# A minibinder against UDP-N-acetyl-D-glucosamine 6-dehydrogenase

A helical phenylalanine, with an arginine one turn along, was the landmark of the largely nonpolar site on this target, the UDP-N-acetyl-D-glucosamine 6-dehydrogenase of Candidatus Venteria ishoeyi. The starting design, a 75-residue minibinder, met the site mainly through its first and third helices. All structures and binding outcomes here were estimated by computation, and none was measured.

Target sequence: MVGGHCIGVDPYYLIDKAQRVGYVADLLGAGRLINESMGDFIAHRAIDQLVRSGCIISESRITILGLSFKENVPDLRNTRVVDIIQALQQQGVTVQIHDPHVDTEEARIEHQLELCAETALKPADCVILAVTHQFYLEKGWDWILQLLDKQRGVVMDVKGALPREEKPDSILLWRL

Starting design: DDFKEILKKIIKKLMKLIKPVKDEKTKKKLKKMIKKLKKKLKKDDIDDDDFAEIFKDLSELFEELVKALIKQAKQ

Structure prediction before any mutation:
């Protein structure tokens, strides 16, 4: 699902080799529906938190941390983070995407997405930790706080990787 | 709101996909996971934490199902 798993890549291999027609189509359909539904759910949670915080969505910015298929790799194949991004863009919020492992040109070619370098990130109203790269975990709450406008806002810790007991008071935290 | 209906649709699709699983222990485990999901989804006042938990359990179920079908296909 969000933040990739090796099995997510392997289903295409299975389907190509072993099974026929309806069973294969149903497996692909179920997986895609799950991923799209989770992306929609995460996006709706982010938007709801922003609205509750008094934000105007068309004037809001969300920073996505992580685009790769899974942690600590540059691989963009079958990343489900794009489902979150697409759902957010449909809501009219401005989206910035950062990933220290992924090549900017590859993201543009493979998914038509522009990565933002760390130094070019504009302050956001919400940060979504979508892929838990060690890069992000080592920087921790202090760095994430600096990504937020006036060091306050919403953090969507999708995989629950940030230490809850160390959360700054100015952060509204959501976890899957 | 519409997440309840989407989740019901996903569960129906997964139930059909469990049928071709040959290993009876795995099939029984997957059916148990479906039963738990259906029970959680029938709660009258499902909140966002409930939905999050259901999505996590659903993802786990799907991964177990895919793993079982891959193993079965390689035999």
């Amino acid at each position: 699902m969000v933040g990739g798993h090796c099995i997510g890549v392997d289903p295409y291999y299975l389907i190509d080799k072993a099974q026929r027609v309806g069973y294969v189509a149903d497996l692909l359909g179920a997986g895609r529906l799950i991923n799209e539904s989770m992306g929609d759910f995460i996006a709706h949670r982010a938007i709801d938190q922003l609205v509750r915080s008094g934000c105007i969505i068309s004037e809001s910015r969300i920073t996505i941390l992580g685009l790769s298929f899974k942690e600590n790799v540059p691989d963009l194949r079958n990343t489900r983070v794009v489902d979150i991004i697409q759902a957010l863009q449909q809501q009219g919020v401005t989206v910035q995407i950062h990933d220290p492992h992924v090549d900017t040109e590859e993201a543009r070619i493979e998914h038509q997405l522009e990565l933002c370098a760390e130094t070019a990130l504009k302050p956001a109203d919400c940060v979504i930790l979508a892929v838990t790269h060690q890069f992000y975990l080592e920087k921790g709450w202090d760095w994430i706080l600096q990504l937020l406008d006036k060091q306050r806002g919403v953090v969507m810790d999708v995989k629950g990787a940030l230490p809850r007991e160390e959360k700054p008071d100015s952060i509204l935290l959501w976890r899957l | 709101d519409d997440f309840k209906e989407i989740l019901k649709k996903i569960i129906k699709k997964l139930m059909k996909l469990i049928k071709p699983v040959k290993d009876e222990k795995t099939k029984k485990k997957l059916k148990k996971m479906i039963k738990k999901l259906k029970k959680k989804l029938k709660k009258d006042d499902i909140d966002d934490d409930d939905f999050a938990e259901i999505f996590k359990d659903l993802s786990e179920l799907f991964e177990e199902l895919v793993k079982a079908l891959i193993k079965q296909a390689k035999q």

Each mutant was made from, and compared with, the working design, meaning the best one up to that point. All mutations were in the binder.

## 1. F62T

F62, on the binder's third helix, lay against target L27, A30, G31 and I34. With threonine in its place, predicted binding was greatly reduced, and the mutation was dropped. The mutant could not be placed reliably on the target. Threonine, short and partly polar, probably covered this nonpolar patch too poorly.

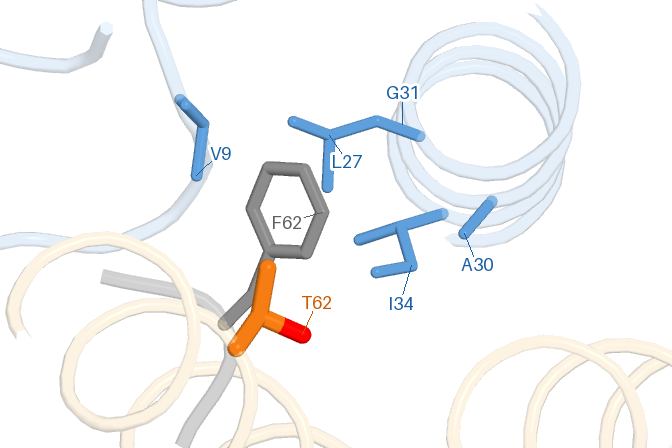
F62T near target V9, L27, A30, G31 and I34, with the old side chain gray, the new one orange and target residues blue. Throughout, dashed lines are the polar contacts of just the one model drawn; a bond that most other predictions lack is treated as absent in the text.

## 2. K74R

K74, near the binder's C-terminus, had no lasting contact with the target. Predicted binding was essentially unchanged, so lysine stayed. Arginine kept the positive charge and found no partner either. Elsewhere, binder L65 picked up a contact with target L27, to no evident benefit.

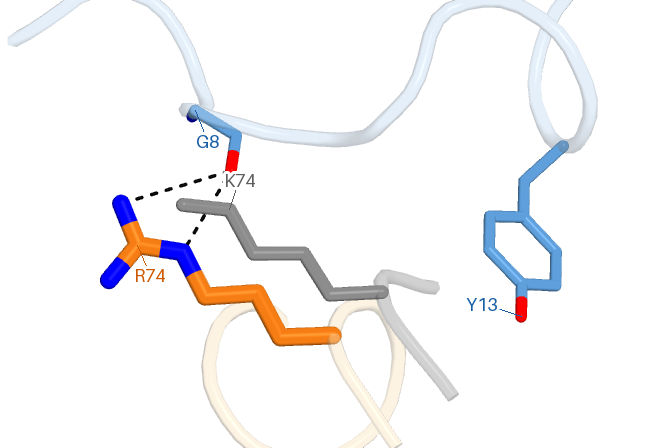
K74R with target G8 and Y13.

## 3. L17R + A52W

L17, on the first helix, rested on target Y23, D26 and L27, while A52, on the third, touched target F41 and L176. Together the mutations were predicted to diminish binding sharply, and the mutant was set aside.

R17 kept the leucine's neighbors and added a salt bridge to target D26. W52 reached target M38, F41, I42, V158 and L176, and binder D48 came against F41. These added contacts did not explain the loss, and this mutant alone could not show which mutation was responsible.

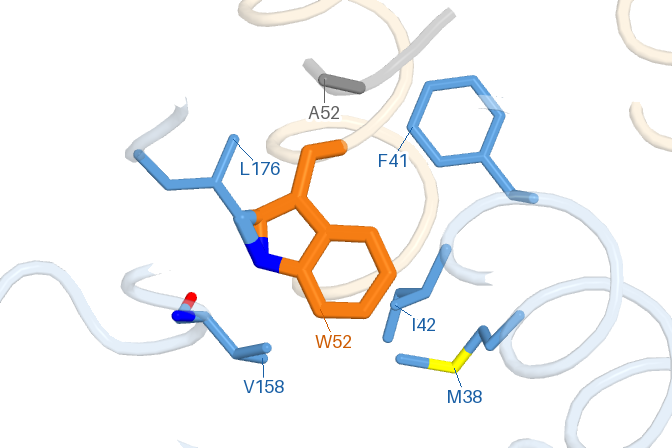
A52W among target M38, F41, I42, V158 and L176.

## 4. A52W

This time A52, with its methyl group against target F41 and L176, was mutated alone. Predicted binding was improved, and the mutant became the working design.

The tryptophan retained both contacts and extended to target M38 and I42, probably filling nonpolar space that alanine had left open. Binder D48 gained contacts with target F41 and W174, including a hydrogen bond to W174, while binder L58 drew away from target I34. The result pointed to L17R as the liability in mutant 3. Placing a charge against target Y23 and L27 may have cost more than the salt bridge returned.

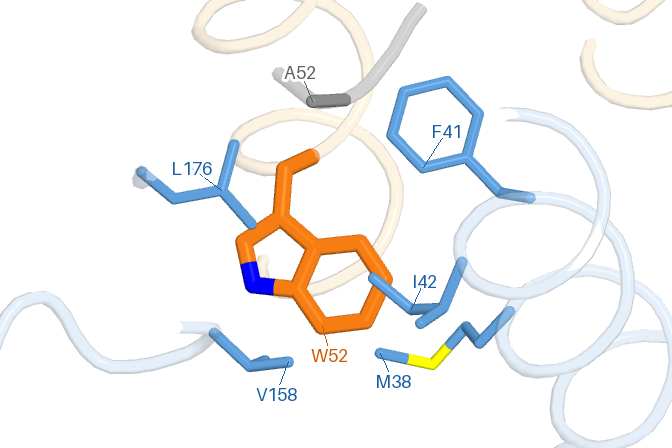
A52W with target M38, F41, I42, V158 and L176.

## 5. D47S + F62L

D47 sat in the loop before the third helix without a stable target contact, and F62 still covered target L27, A30, G31 and I34. The pair was predicted to boost binding, and both mutations entered the working design.

S47 also stayed clear of the target. L62 kept target A30 and I34, gave up L27 and G31, and reached V9. Unlike threonine, leucine offered a sizable, wholly nonpolar side chain, and it may have settled more easily than the rigid ring. Neither mutation was tested alone, however, so the gain could not be assigned to either.

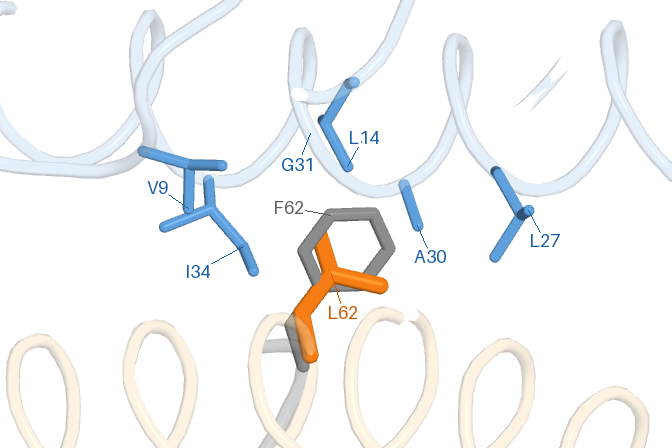
F62L, with the old binder overlaid on the new pose, near target V9, L14, L27, A30, G31 and I34.

## 6. K13M

K13, on the first helix, leaned on target L33. Methionine left predicted binding about level and was not adopted. It touched target G29 and A30 instead, apparently trading one modest nonpolar contact for another.

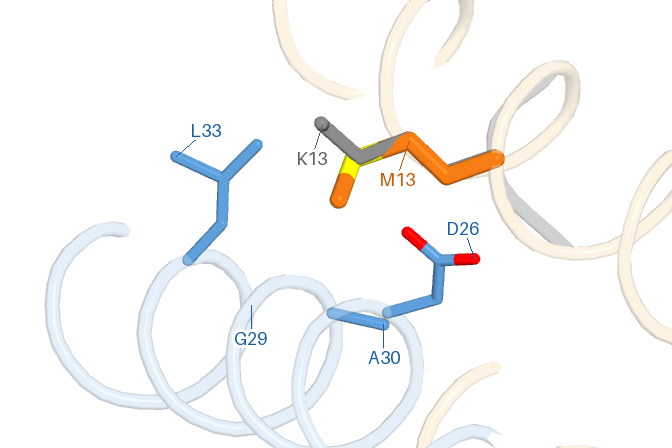
K13M beside target D26, G29, A30 and L33.

## 7. K12R + E63N

Neither K12, on the first helix, nor E63, on the third, engaged the target consistently. Predicted binding was much the same, and the working design stood. R12 and N63 made no regular contacts either, as would be expected of polar side chains left in solvent.

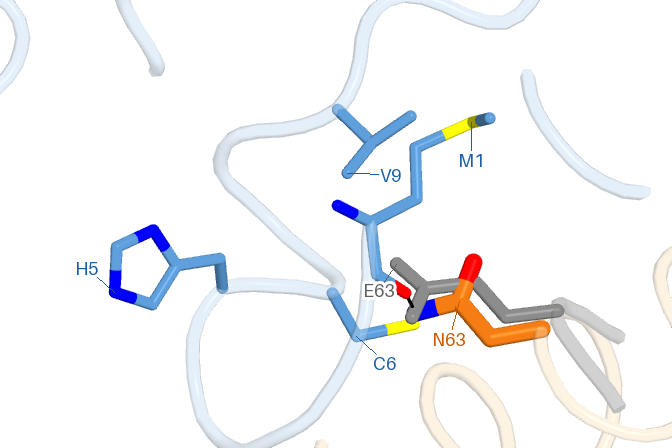
E63N with target M1, H5, C6 and V9.

## 8. F3L

F3, at the start of the first helix, spanned target D40, F41 and H44. Leucine reduced predicted binding, so phenylalanine was retained. L3 touched only F41, and an added contact between binder L17 and target Y23 did not compensate. The broad ring probably covered this stretch of target helix in a way that leucine could not.

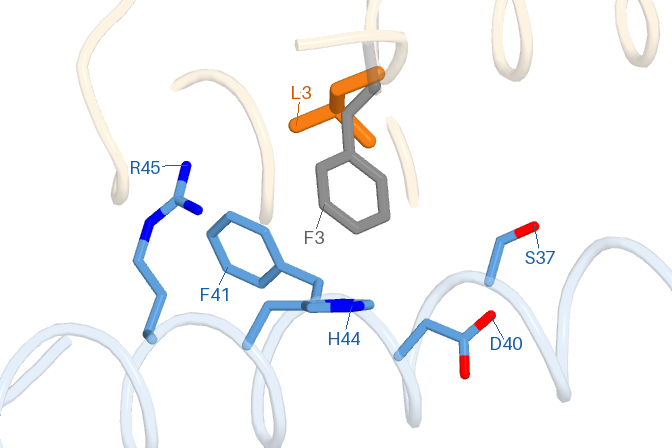
F3L near target S37, D40, F41, H44 and R45.

## 9. K9R + I46L

K9, on the first helix, touched target L33, whereas the loop residue I46 had no persistent partner on the target. No appreciable change in binding was predicted, and neither mutation was kept. R9 lost the L33 contact and L46 gained none, suggesting that the lysine's contact had contributed little.

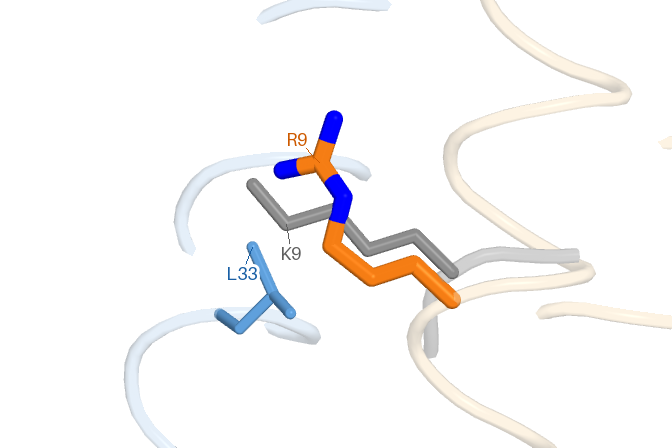
K9R beside target L33.

## 10. L58M

L58, on the third helix, only grazed target I34. Predicted binding held about steady, and leucine remained. The longer methionine made firmer contact with I34, and binder L17 gained packing and a backbone hydrogen bond with target Y23. Binder L62, however, lost target A30 and I34, so the gains and losses may have cancelled.

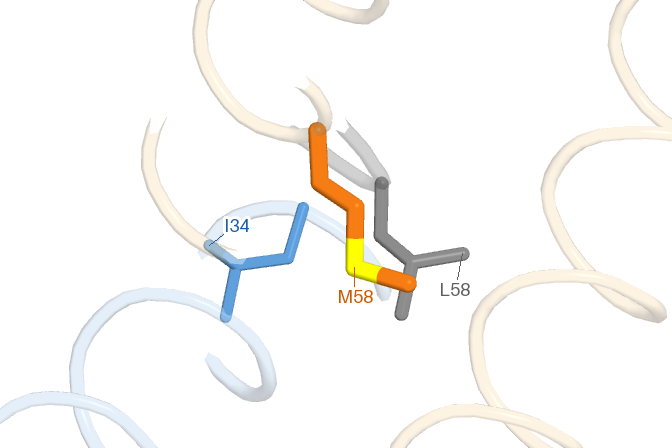
L58M beside target I34.

## 11. L65I

L65, further along the third helix, brushed target L27. Isoleucine made no real difference to predicted binding and was not carried forward. It had no regular target contact, and binder D1 came near the like-charged D48 of the target. Both changes seemed too peripheral to matter.

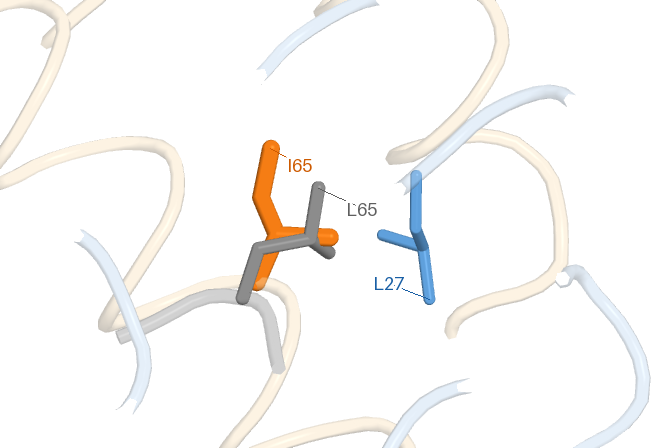
L65I beside target L27.

## 12. K12R

K12, which had no settled contact with the target, was now mutated by itself. As in mutant 7, predicted binding was effectively unchanged, and lysine was kept. Arginine preserved the charge and likewise stayed out of the interface.

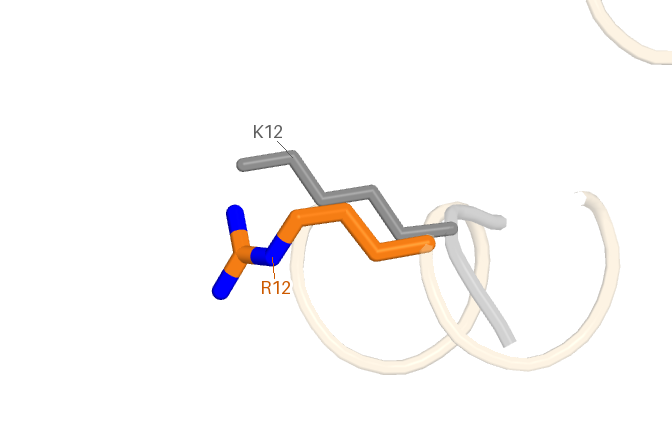
K12R, with no target residue close enough to be drawn.

## 13. D48N

Binder D48, early in the third helix, lay against target F41, R45 and W174, forming a salt bridge with R45 and a hydrogen bond with W174. The mutation was predicted to diminish binding severely and was discarded.

Asparagine touched the same residues, but the salt bridge gave way to a neutral hydrogen bond with R45, and the bond to W174 disappeared. Because the two side chains are nearly the same shape, the loss most likely came from removing the carboxylate, which had both countered the arginine's charge and accepted a hydrogen bond.

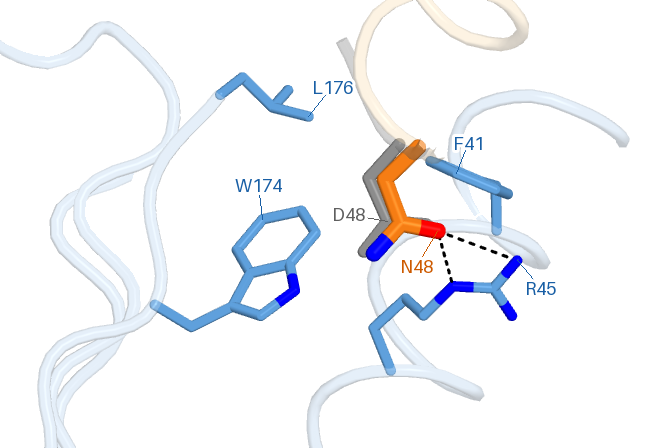
D48N among target F41, R45, W174 and L176.

## 14. I10N + D49L

I10, on the first helix, nestled against target L33 and I34, and D49, on the third, touched target L176. Predicted binding was reduced by a wide margin, and both original residues stayed.

N10 still met L33 and I34, while L49 lost contact with the target. A polar amide pressed against these aliphatic side chains was a plausible cause, but the change at position 49 could also have contributed, and neither was tested separately.

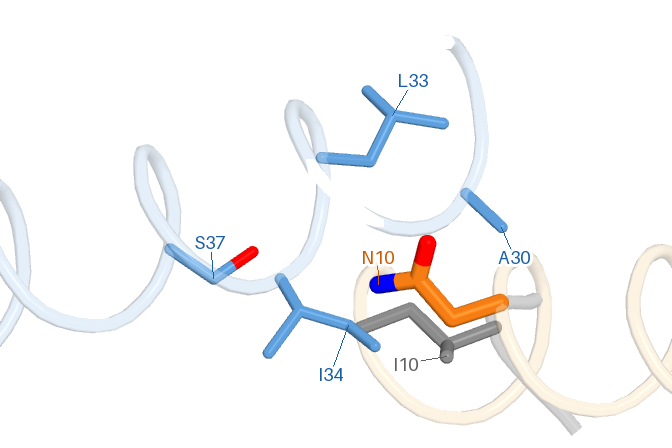
I10N near target A30, L33, I34 and S37.

## 15. K22E + E64N

K22, in the loop after the first helix, and E64, on the third helix, both lacked sustained target contacts. Predicted binding stayed about where it was, and the pair was not adopted. E22 and N64 also remained out of contact, which probably explains why reversing one charge and removing another mattered so little.

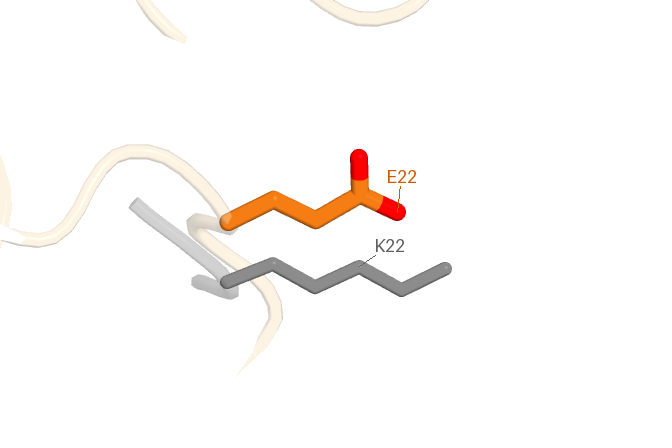
K22E, with no target residue near enough to be shown.

## The final design

The best design overall was mutant 5, which carried D47S + A52W + F62L relative to the start. Its predicted binding was greatly improved over the starting design, and its interface was modelled with confidence.

Final design: DDFKEILKKIIKKLMKLIKPVKDEKTKKKLKKMIKKLKKKLKKDDISDDDFWEIFKDLSELLEELVKALIKQAKQ

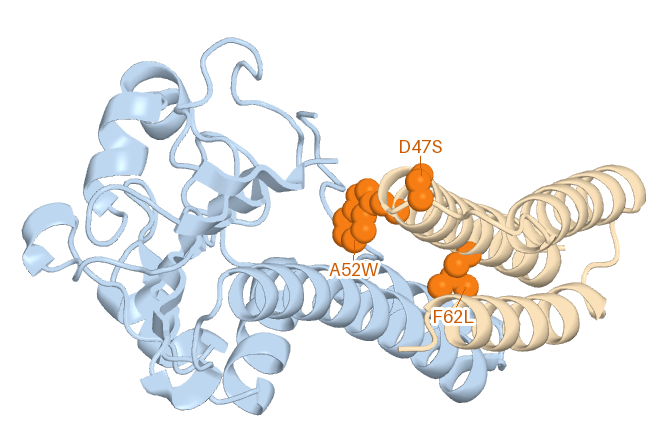
The final complex, with the target pale blue, the binder pale orange and the side chains that differ from the start as orange spheres.

## What the predictions favored

Around target F41, the predictions favored large aromatics and a well-placed negative charge. Tryptophan at binder position 52 reached into the patch formed by target M38, F41, I42 and L176. Phenylalanine did better than leucine at position 3, and aspartate at 48 paired with target R45 and W174 in a way that asparagine could not.

Along the target's L27 to I34 stretch, substantial nonpolar side chains were preferred: leucine or phenylalanine at binder position 62 and, on the less direct evidence of double mutants, leucine at 17 and isoleucine at 10. Binder F51 and F55 also lay on target F41, and binder V66, L69 and I70 extended the interface toward target L14, V21 and Y23, though none of these was mutated.

Binder positions 9, 12, 13, 22, 46, 58, 63, 64, 65 and 74 tolerated the substitutions tried without a predicted gain. The changes to avoid, by these predictions, were neutralizing binder D48, shrinking the aromatics beside target F41, and putting polar or charged groups on the nonpolar patches, even where a new salt bridge could form.